User: The target is a 3-N-acetylglucosaminyltransferase family protein from Striga, possibly just one domain.

Target sequence: MARGKITLLPLSTLIILLLTSHTQGDERACAPTITQRLTGYAIMGNPQWEVTIWMGCHCDIYNLVVSCAFFGSTDPKTNPGIIQKYVENLCLINQGYPLYGYMAYKFTYAWHRVEMTPDLFELNCTNY

Starting nanobody: EVQLVESGGGLVQAGGSLRLSCVASGITDKYLLIAWYRQPPGNERDWVATILNTGSKYADSVKGRFTVSRDNAKNTLYLQMNSLEPEDTATYYCWDVKNNIWGQGTLVTVSS

Modelled complex:
Amino acid sequence: MARGKITLLPLSTLIILLLTSHTQGDERACAPTITQRLTGYAIMGNPQWEVTIWMGCHCDIYNLVVSCAFFGSTDPKTNPGIIQKYVENLCLINQGYPLYGYMAYKFTYAWHRVEMTPDLFELNCTNY
Amino acid sequence: EVQLVESGGGLVQAGGSLRLSCVASGITDKYLLIAWYRQPPGNERDWVATILNTGSKYADSVKGRFTVSRDNAKNTLYLQMNSLEPEDTATYYCWDVKNNIWGQGTLVTVSS
């Protein structure tokens, strides 16, 4: 099965590889992962969490919406442009602007741990 | 400048159906995030539904009865409302979440 290097192949070989449809699977396989760790600090009595959002593919994520039931933060560095609640249980990440593939995005909040899972999002995988 | 126009509201008997449309114009951001909200008379606006390419989410009060869909070529969002009940009476709005822009709303009245 060919996940071949397009840049080194003649055009006819490239056409055959594209006809095998392997590029379609990359868009479906790409999803962000979200992990959290305690930083060891507390702010106004709430533990501080560092959130890492990572995506290991050549796709950008737009309009990332995560579950975030009862999200709040006493950390003044929690940036509303990075995470904002728009309904009680859903938060918009990065104001909907892209998170680029192969980049880790990090922010902190200070609260009880808020379970965050990627819920709705859009992918743009056109540049690989 | 983004502009949102809702349509399709009206008077309907309980148990009936309506389909609302929300047309977005004047823009520019390829990846619009537009959600449906409603404001019952005398109450605050409540979220109803959101849709993106990976799926849709609904408020508990409308799950199983309402379906959101979209046509990206026309920049239009739809809300199919089935099994309507009198408590669904409200003005229904689209909201452009990124730009904090609301449409003018379309009134839905469900009579018993």

Expert: The structures and binding effects here, however plausible, are computed rather than measured.

User: Numbering sequentially along each chain, the first step is the binder swap Y31H. Is predicted binding up, down or flat?

Expert: Down. In CDR1, Y31 packs against the target's Y62 and E122, and its backbone hydrogen-bonds to N63. Histidine keeps the Y62 and N63 contacts but trades packing on E122 for a hydrogen bond. The larger ring's surface seems to be worth more, so the start remains the incumbent.

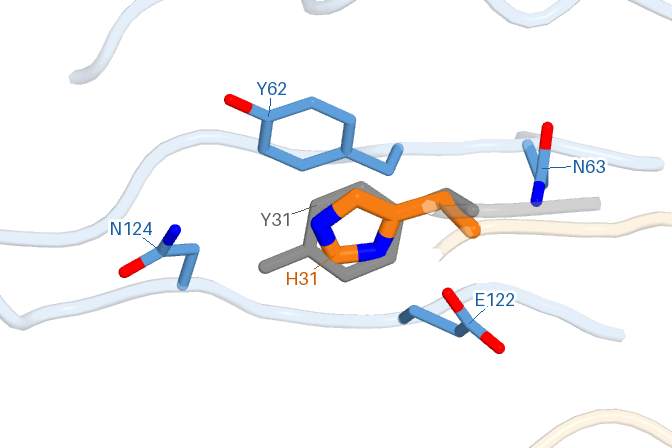
Y31H, with the old side chain gray, the new one orange and target residues Y62, N63, E122 and N124 blue. Here and below, any dashes link polar atoms that lie close in one sampled model; the description keeps to bonds found in a majority of the models.

User: Does K57G improve predicted binding?

Expert: No, it makes it worse. K57 in CDR2 lies against the target's L90, D119 and L120 and forms a salt bridge with D119. Glycine only grazes L120. The binder's T54 gains a backbone hydrogen bond with the target's F121, apparently too little compensation.

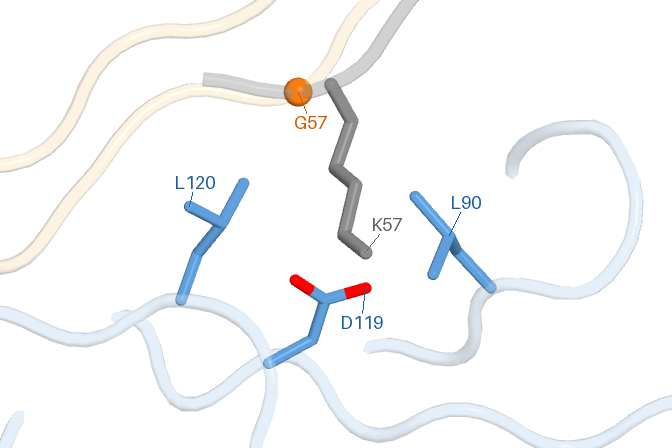
K57G beside target residues L90, D119 and L120.

User: Where does the prediction put S56K: stronger binder, weaker binder or no change?

Expert: Much weaker. S56 in CDR2 just brushes the target's L120. With lysine, the complex cannot be modelled reliably, so there are no new contacts to explain the drop.

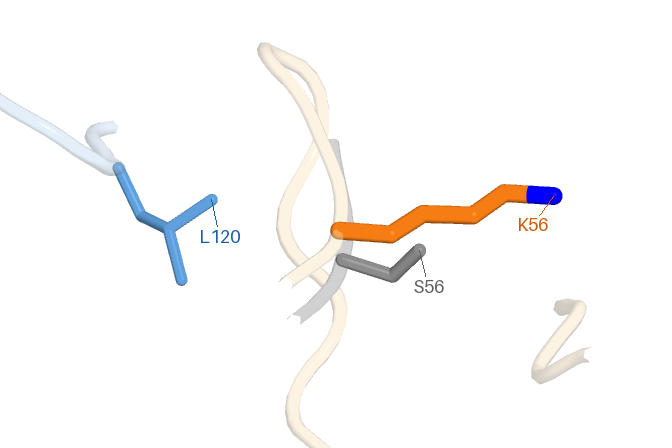
S56K near target residue L120.

User: In your view, is Y31W expected to make the binder stick better?

Expert: No, predicted binding worsens. Tyrosine fits against the target's Y62 and E122, whereas the tryptophan variant has no dependable placement. The double ring may be too bulky, but that is a guess.

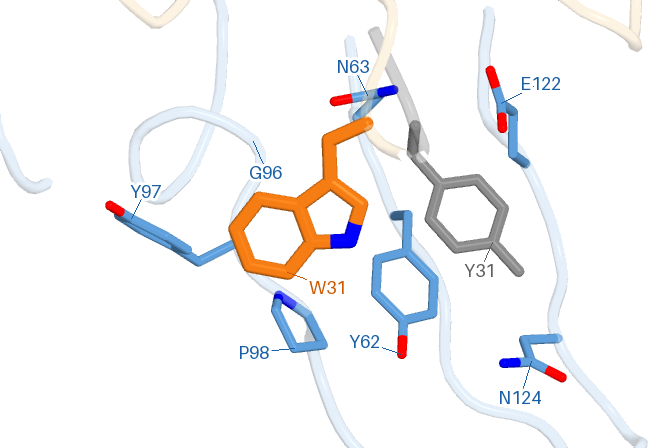
Y31W amid target residues including Y62, N63, E122 and N124.

User: Predicted binding after L33F: up, down or flat?

Expert: Up, making this the new incumbent. L33 in CDR1 reaches only the target's L92, while phenylalanine also meets N63, V65 and Y86, probably filling a largely hydrophobic patch better. Nearby, the binder's K30 settles against the target's Y62 and N124, and Y31 hydrogen-bonds to the backbone of L123. These gains appear to outweigh the contacts lost from binder Y37 and W95 to target Y86, and from binder W47 to target L90.

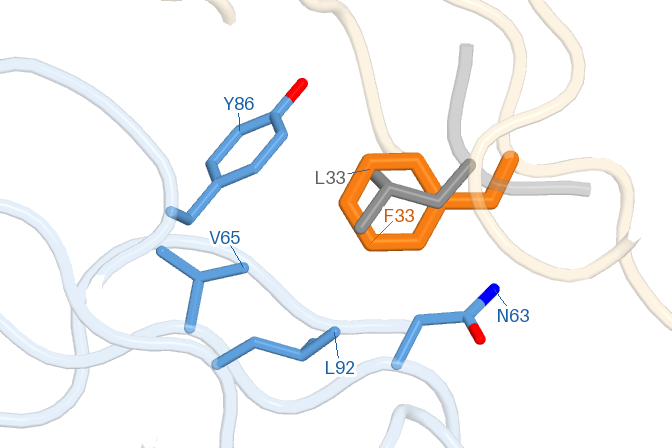
L33F with target residues N63, V65, Y86 and L92.

User: Does S56R improve on that incumbent in the model?

Expert: No, predicted binding is worse. Arginine, like serine, hardly reaches the target's L120. Some contacts form elsewhere, at the target's N63 and Y86, but the ones just gained by the binder's K30 and Y31 disappear. The long side chain may shift the binder while adding nothing itself.

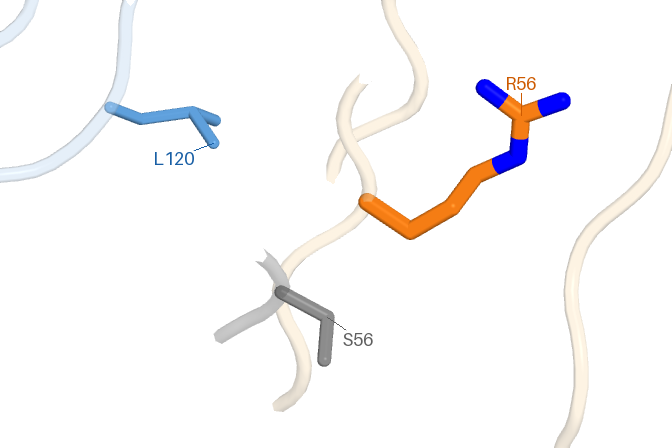
S56R near target residue L120.

User: Sort N53W by its prediction: stronger, weaker or no change?

Expert: Much weaker. N53 in CDR2 rests against the target's E122 and makes a backbone hydrogen bond to it. Tryptophan covers E122 and L123 but loses that bond, and the recent gains at binder K30 and Y31 go too. A large, rigid ring probably disrupts this polar edge.

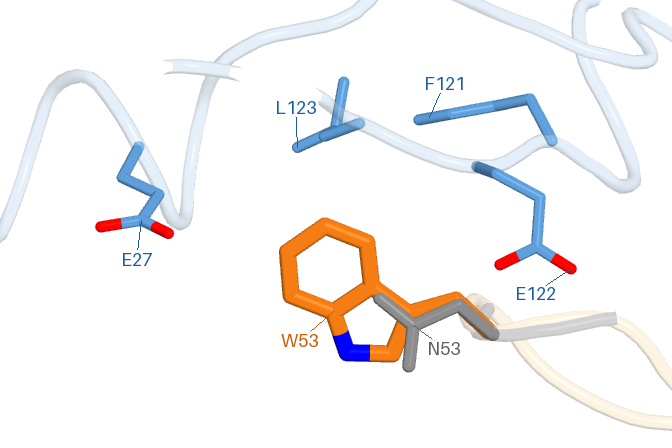
N53W with target residues E27, F121, E122 and L123.

User: Would you expect N53Q to help the binder hold on?

Expert: Yes, predicted binding improves, and L33F/N53Q becomes the incumbent. Glutamine keeps both of asparagine's contacts with the target's E122 and adds a hydrogen bond to the backbone of L123. One extra carbon plausibly gives the amide the reach it needs.

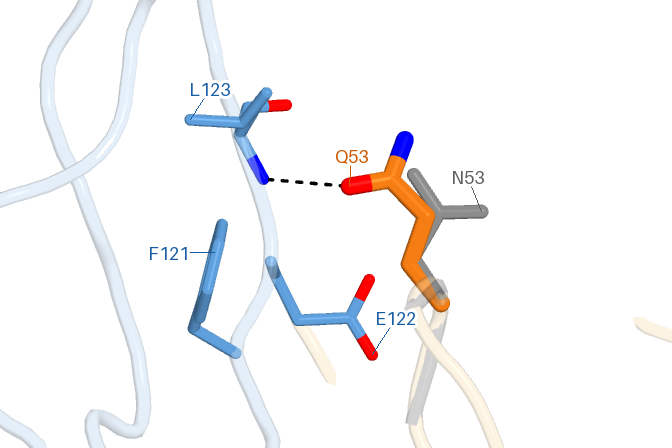
N53Q with target residues F121, E122 and L123.

User: Up, down or flat for computed binding after F33T?

Expert: Sharply down. Phenylalanine spans the target's N63, V65, Y86 and L92, while threonine only skims N63 and L92. The binder's Y31 also loses its hold on the target's N63 and E122, though a few contacts appear elsewhere. A small polar residue likely leaves the patch underfilled.

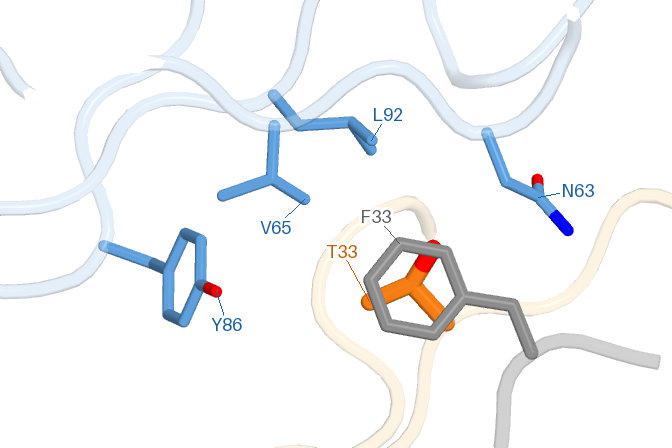
F33T with target residues N63, V65, Y86 and L92.

User: Does L52M improve predicted binding?

Expert: Yes, and it joins the incumbent. At this CDR2 position, leucine and methionine both pack against the target's N63, L120, F121 and E122, so the contacts do not explain the gain. A flexible, unbranched chain may simply fit more snugly.

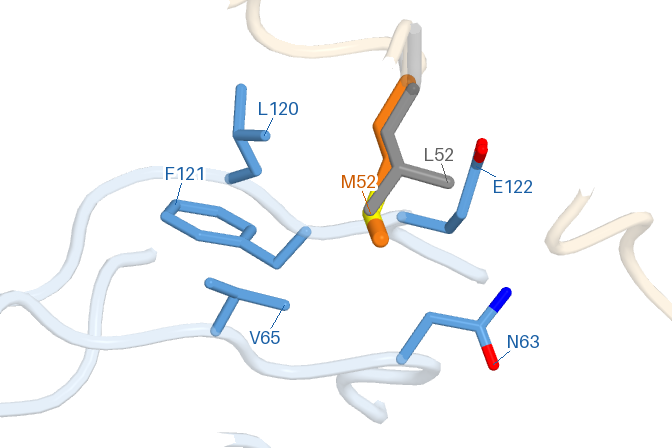
L52M among target residues N63, V65, L120, F121 and E122.

User: Which predicted bin takes F33W: stronger, weaker or no change?

Expert: Weaker, by a wide margin. Tryptophan meets the same target residues as phenylalanine, but the binder's K30 leaves the target's Y62, and binder L32 loses a backbone hydrogen bond to target N63. The extra bulk may push CDR1 out of place. With leucine and threonine also behind, phenylalanine looks like the best-fitting size.

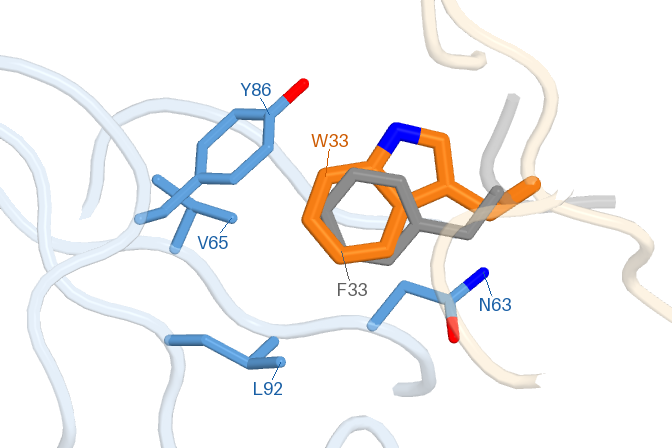
F33W with target residues N63, V65, Y86 and L92.

User: Is A35E predicted to make the binder stick better?

Expert: No, it comes out worse. A35, at the end of CDR1, has only slight contact with the target's Y86. Glutamate packs against that residue and hydrogen-bonds to it, but the binder's T50 stops packing there. Partly burying a charge may also cost more than the bond repays.

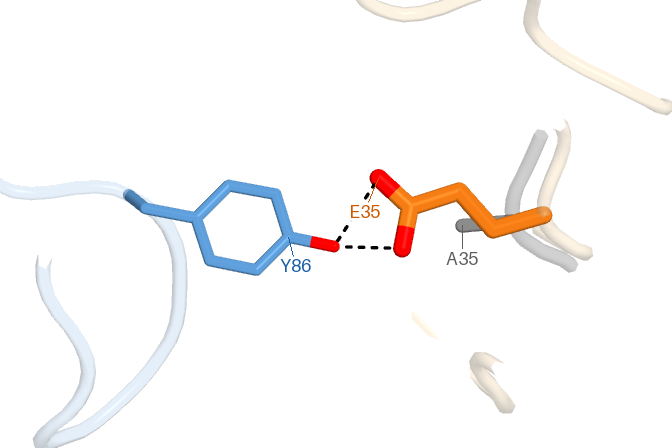
A35E beside target residue Y86.

User: And predicted binding after L32G: up, down or flat?

Expert: Flat, so the incumbent keeps L32. This CDR1 residue contributes a backbone hydrogen bond to the target's N63, and glycine makes it too. The side chain seems to matter little at the interface.

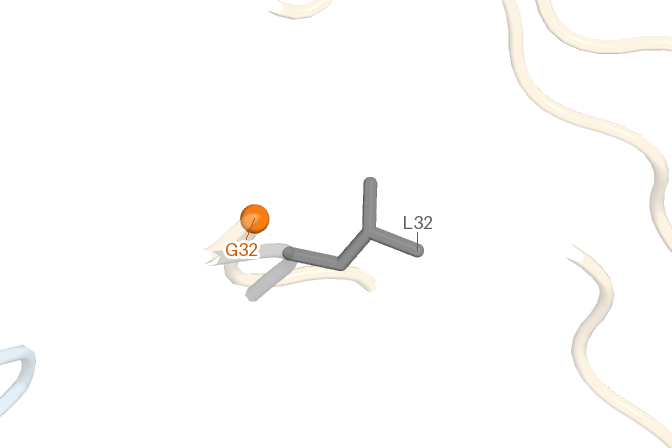
L32G, with no target residue close enough to be drawn.

User: Does K57R improve binding in the prediction?

Expert: No, it is roughly neutral, and lysine stays. Arginine gives up packing on the target's L90 and D119 but retains the D119 salt bridge and the L120 contact. Given the loss with glycine, a long, positively charged side chain is probably what counts.

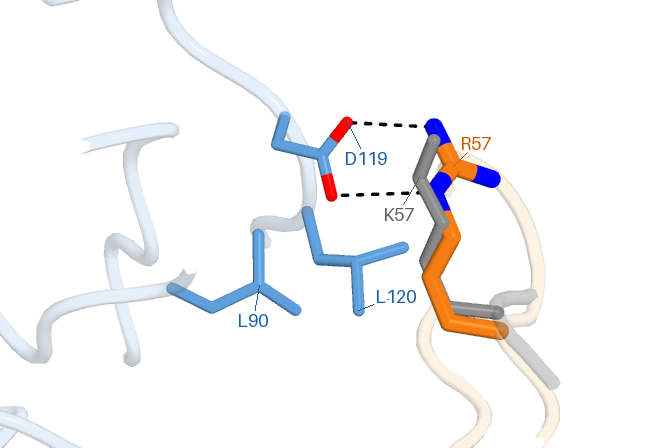
K57R beside target residues L90, D119 and L120.

User: Is S56Y modelled as stronger, weaker or unchanged?

Expert: Far weaker. Serine's light touch on the target's L120 gives way to a complex with no trustworthy arrangement. Lysine, arginine and tyrosine all fare worse here, suggesting a need for a small residue, perhaps to preserve the shape of CDR2.

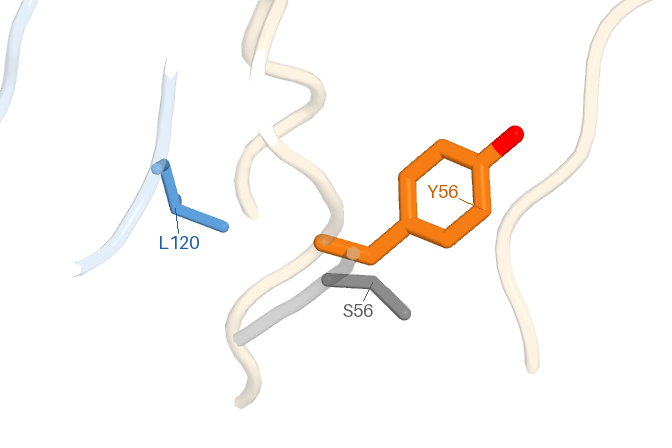
S56Y laid onto the earlier design's pose, near target residue L120.

User: Do you expect Y31F to give a tighter hold?

Expert: No, predicted binding stays about where it was, and tyrosine is kept. Phenylalanine loses the hydrogen bond to the backbone of the target's L123 but packs against that residue, as well as Y62, E122 and N124. The six-membered ring seems more important than its hydroxyl.

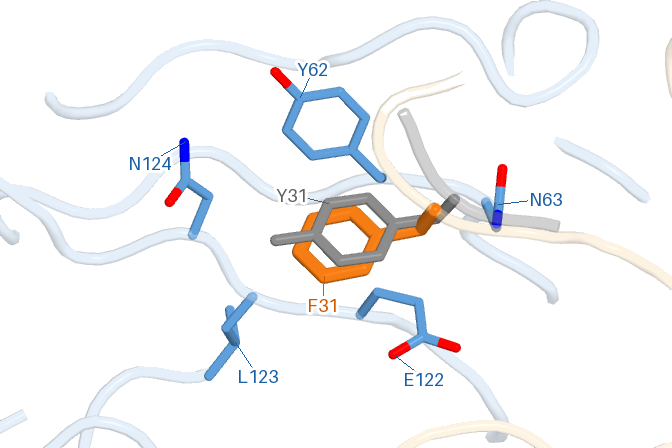
Y31F with target residues Y62, N63, E122, L123 and N124.

User: Which design is best overall, and what does this target want?

Expert: The best is L33F/L52M/N53Q, with a confidently modelled interface and far better predicted binding than the start.

Final sequence: EVQLVESGGGLVQAGGSLRLSCVASGITDKYLFIAWYRQPPGNERDWVATIMQTGSKYADSVKGRFTVSRDNAKNTLYLQMNSLEPEDTATYYCWDVKNNIWGQGTLVTVSS

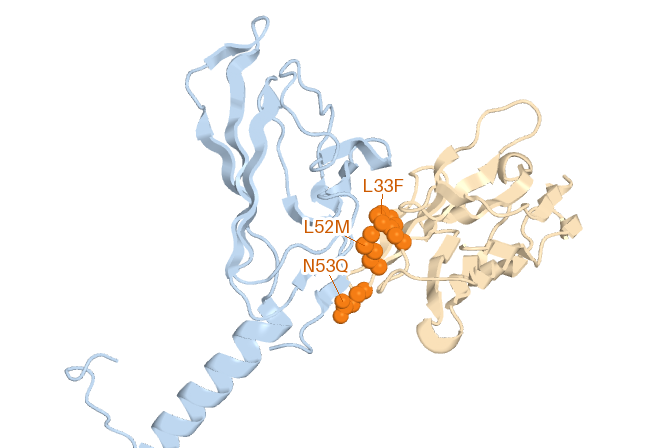
The final complex, with the target pale blue, the binder pale orange and the side chains that differ from the start as orange spheres.

The predictions favor a close fit from CDR1 and CDR2. In CDR1, that means tyrosine or phenylalanine at 31, against the target's Y62, E122 and N124, and phenylalanine at 33, across N63, V65, Y86 and L92. In CDR2, they favor methionine at 52 against the target's N63 and L120 through E122, glutamine at 53 to reach the L123 backbone, a small serine at 56, and lysine or arginine at 57 to pair with D119.

Other modelled supports are never varied, so their preferences are unknown. They include binder T50 and V97 on target Y86, binder T54 on target F121, binder K98 on target N63, and the salt bridge from binder R70 to target E122.

The predictions disfavor tryptophan at binder positions 31, 33 and 53, histidine at 31, threonine at 33, glutamate at 35, large residues at 56 and glycine at 57. Added bulk or a new hydrogen bond appears to help only when the side chain suits the space available.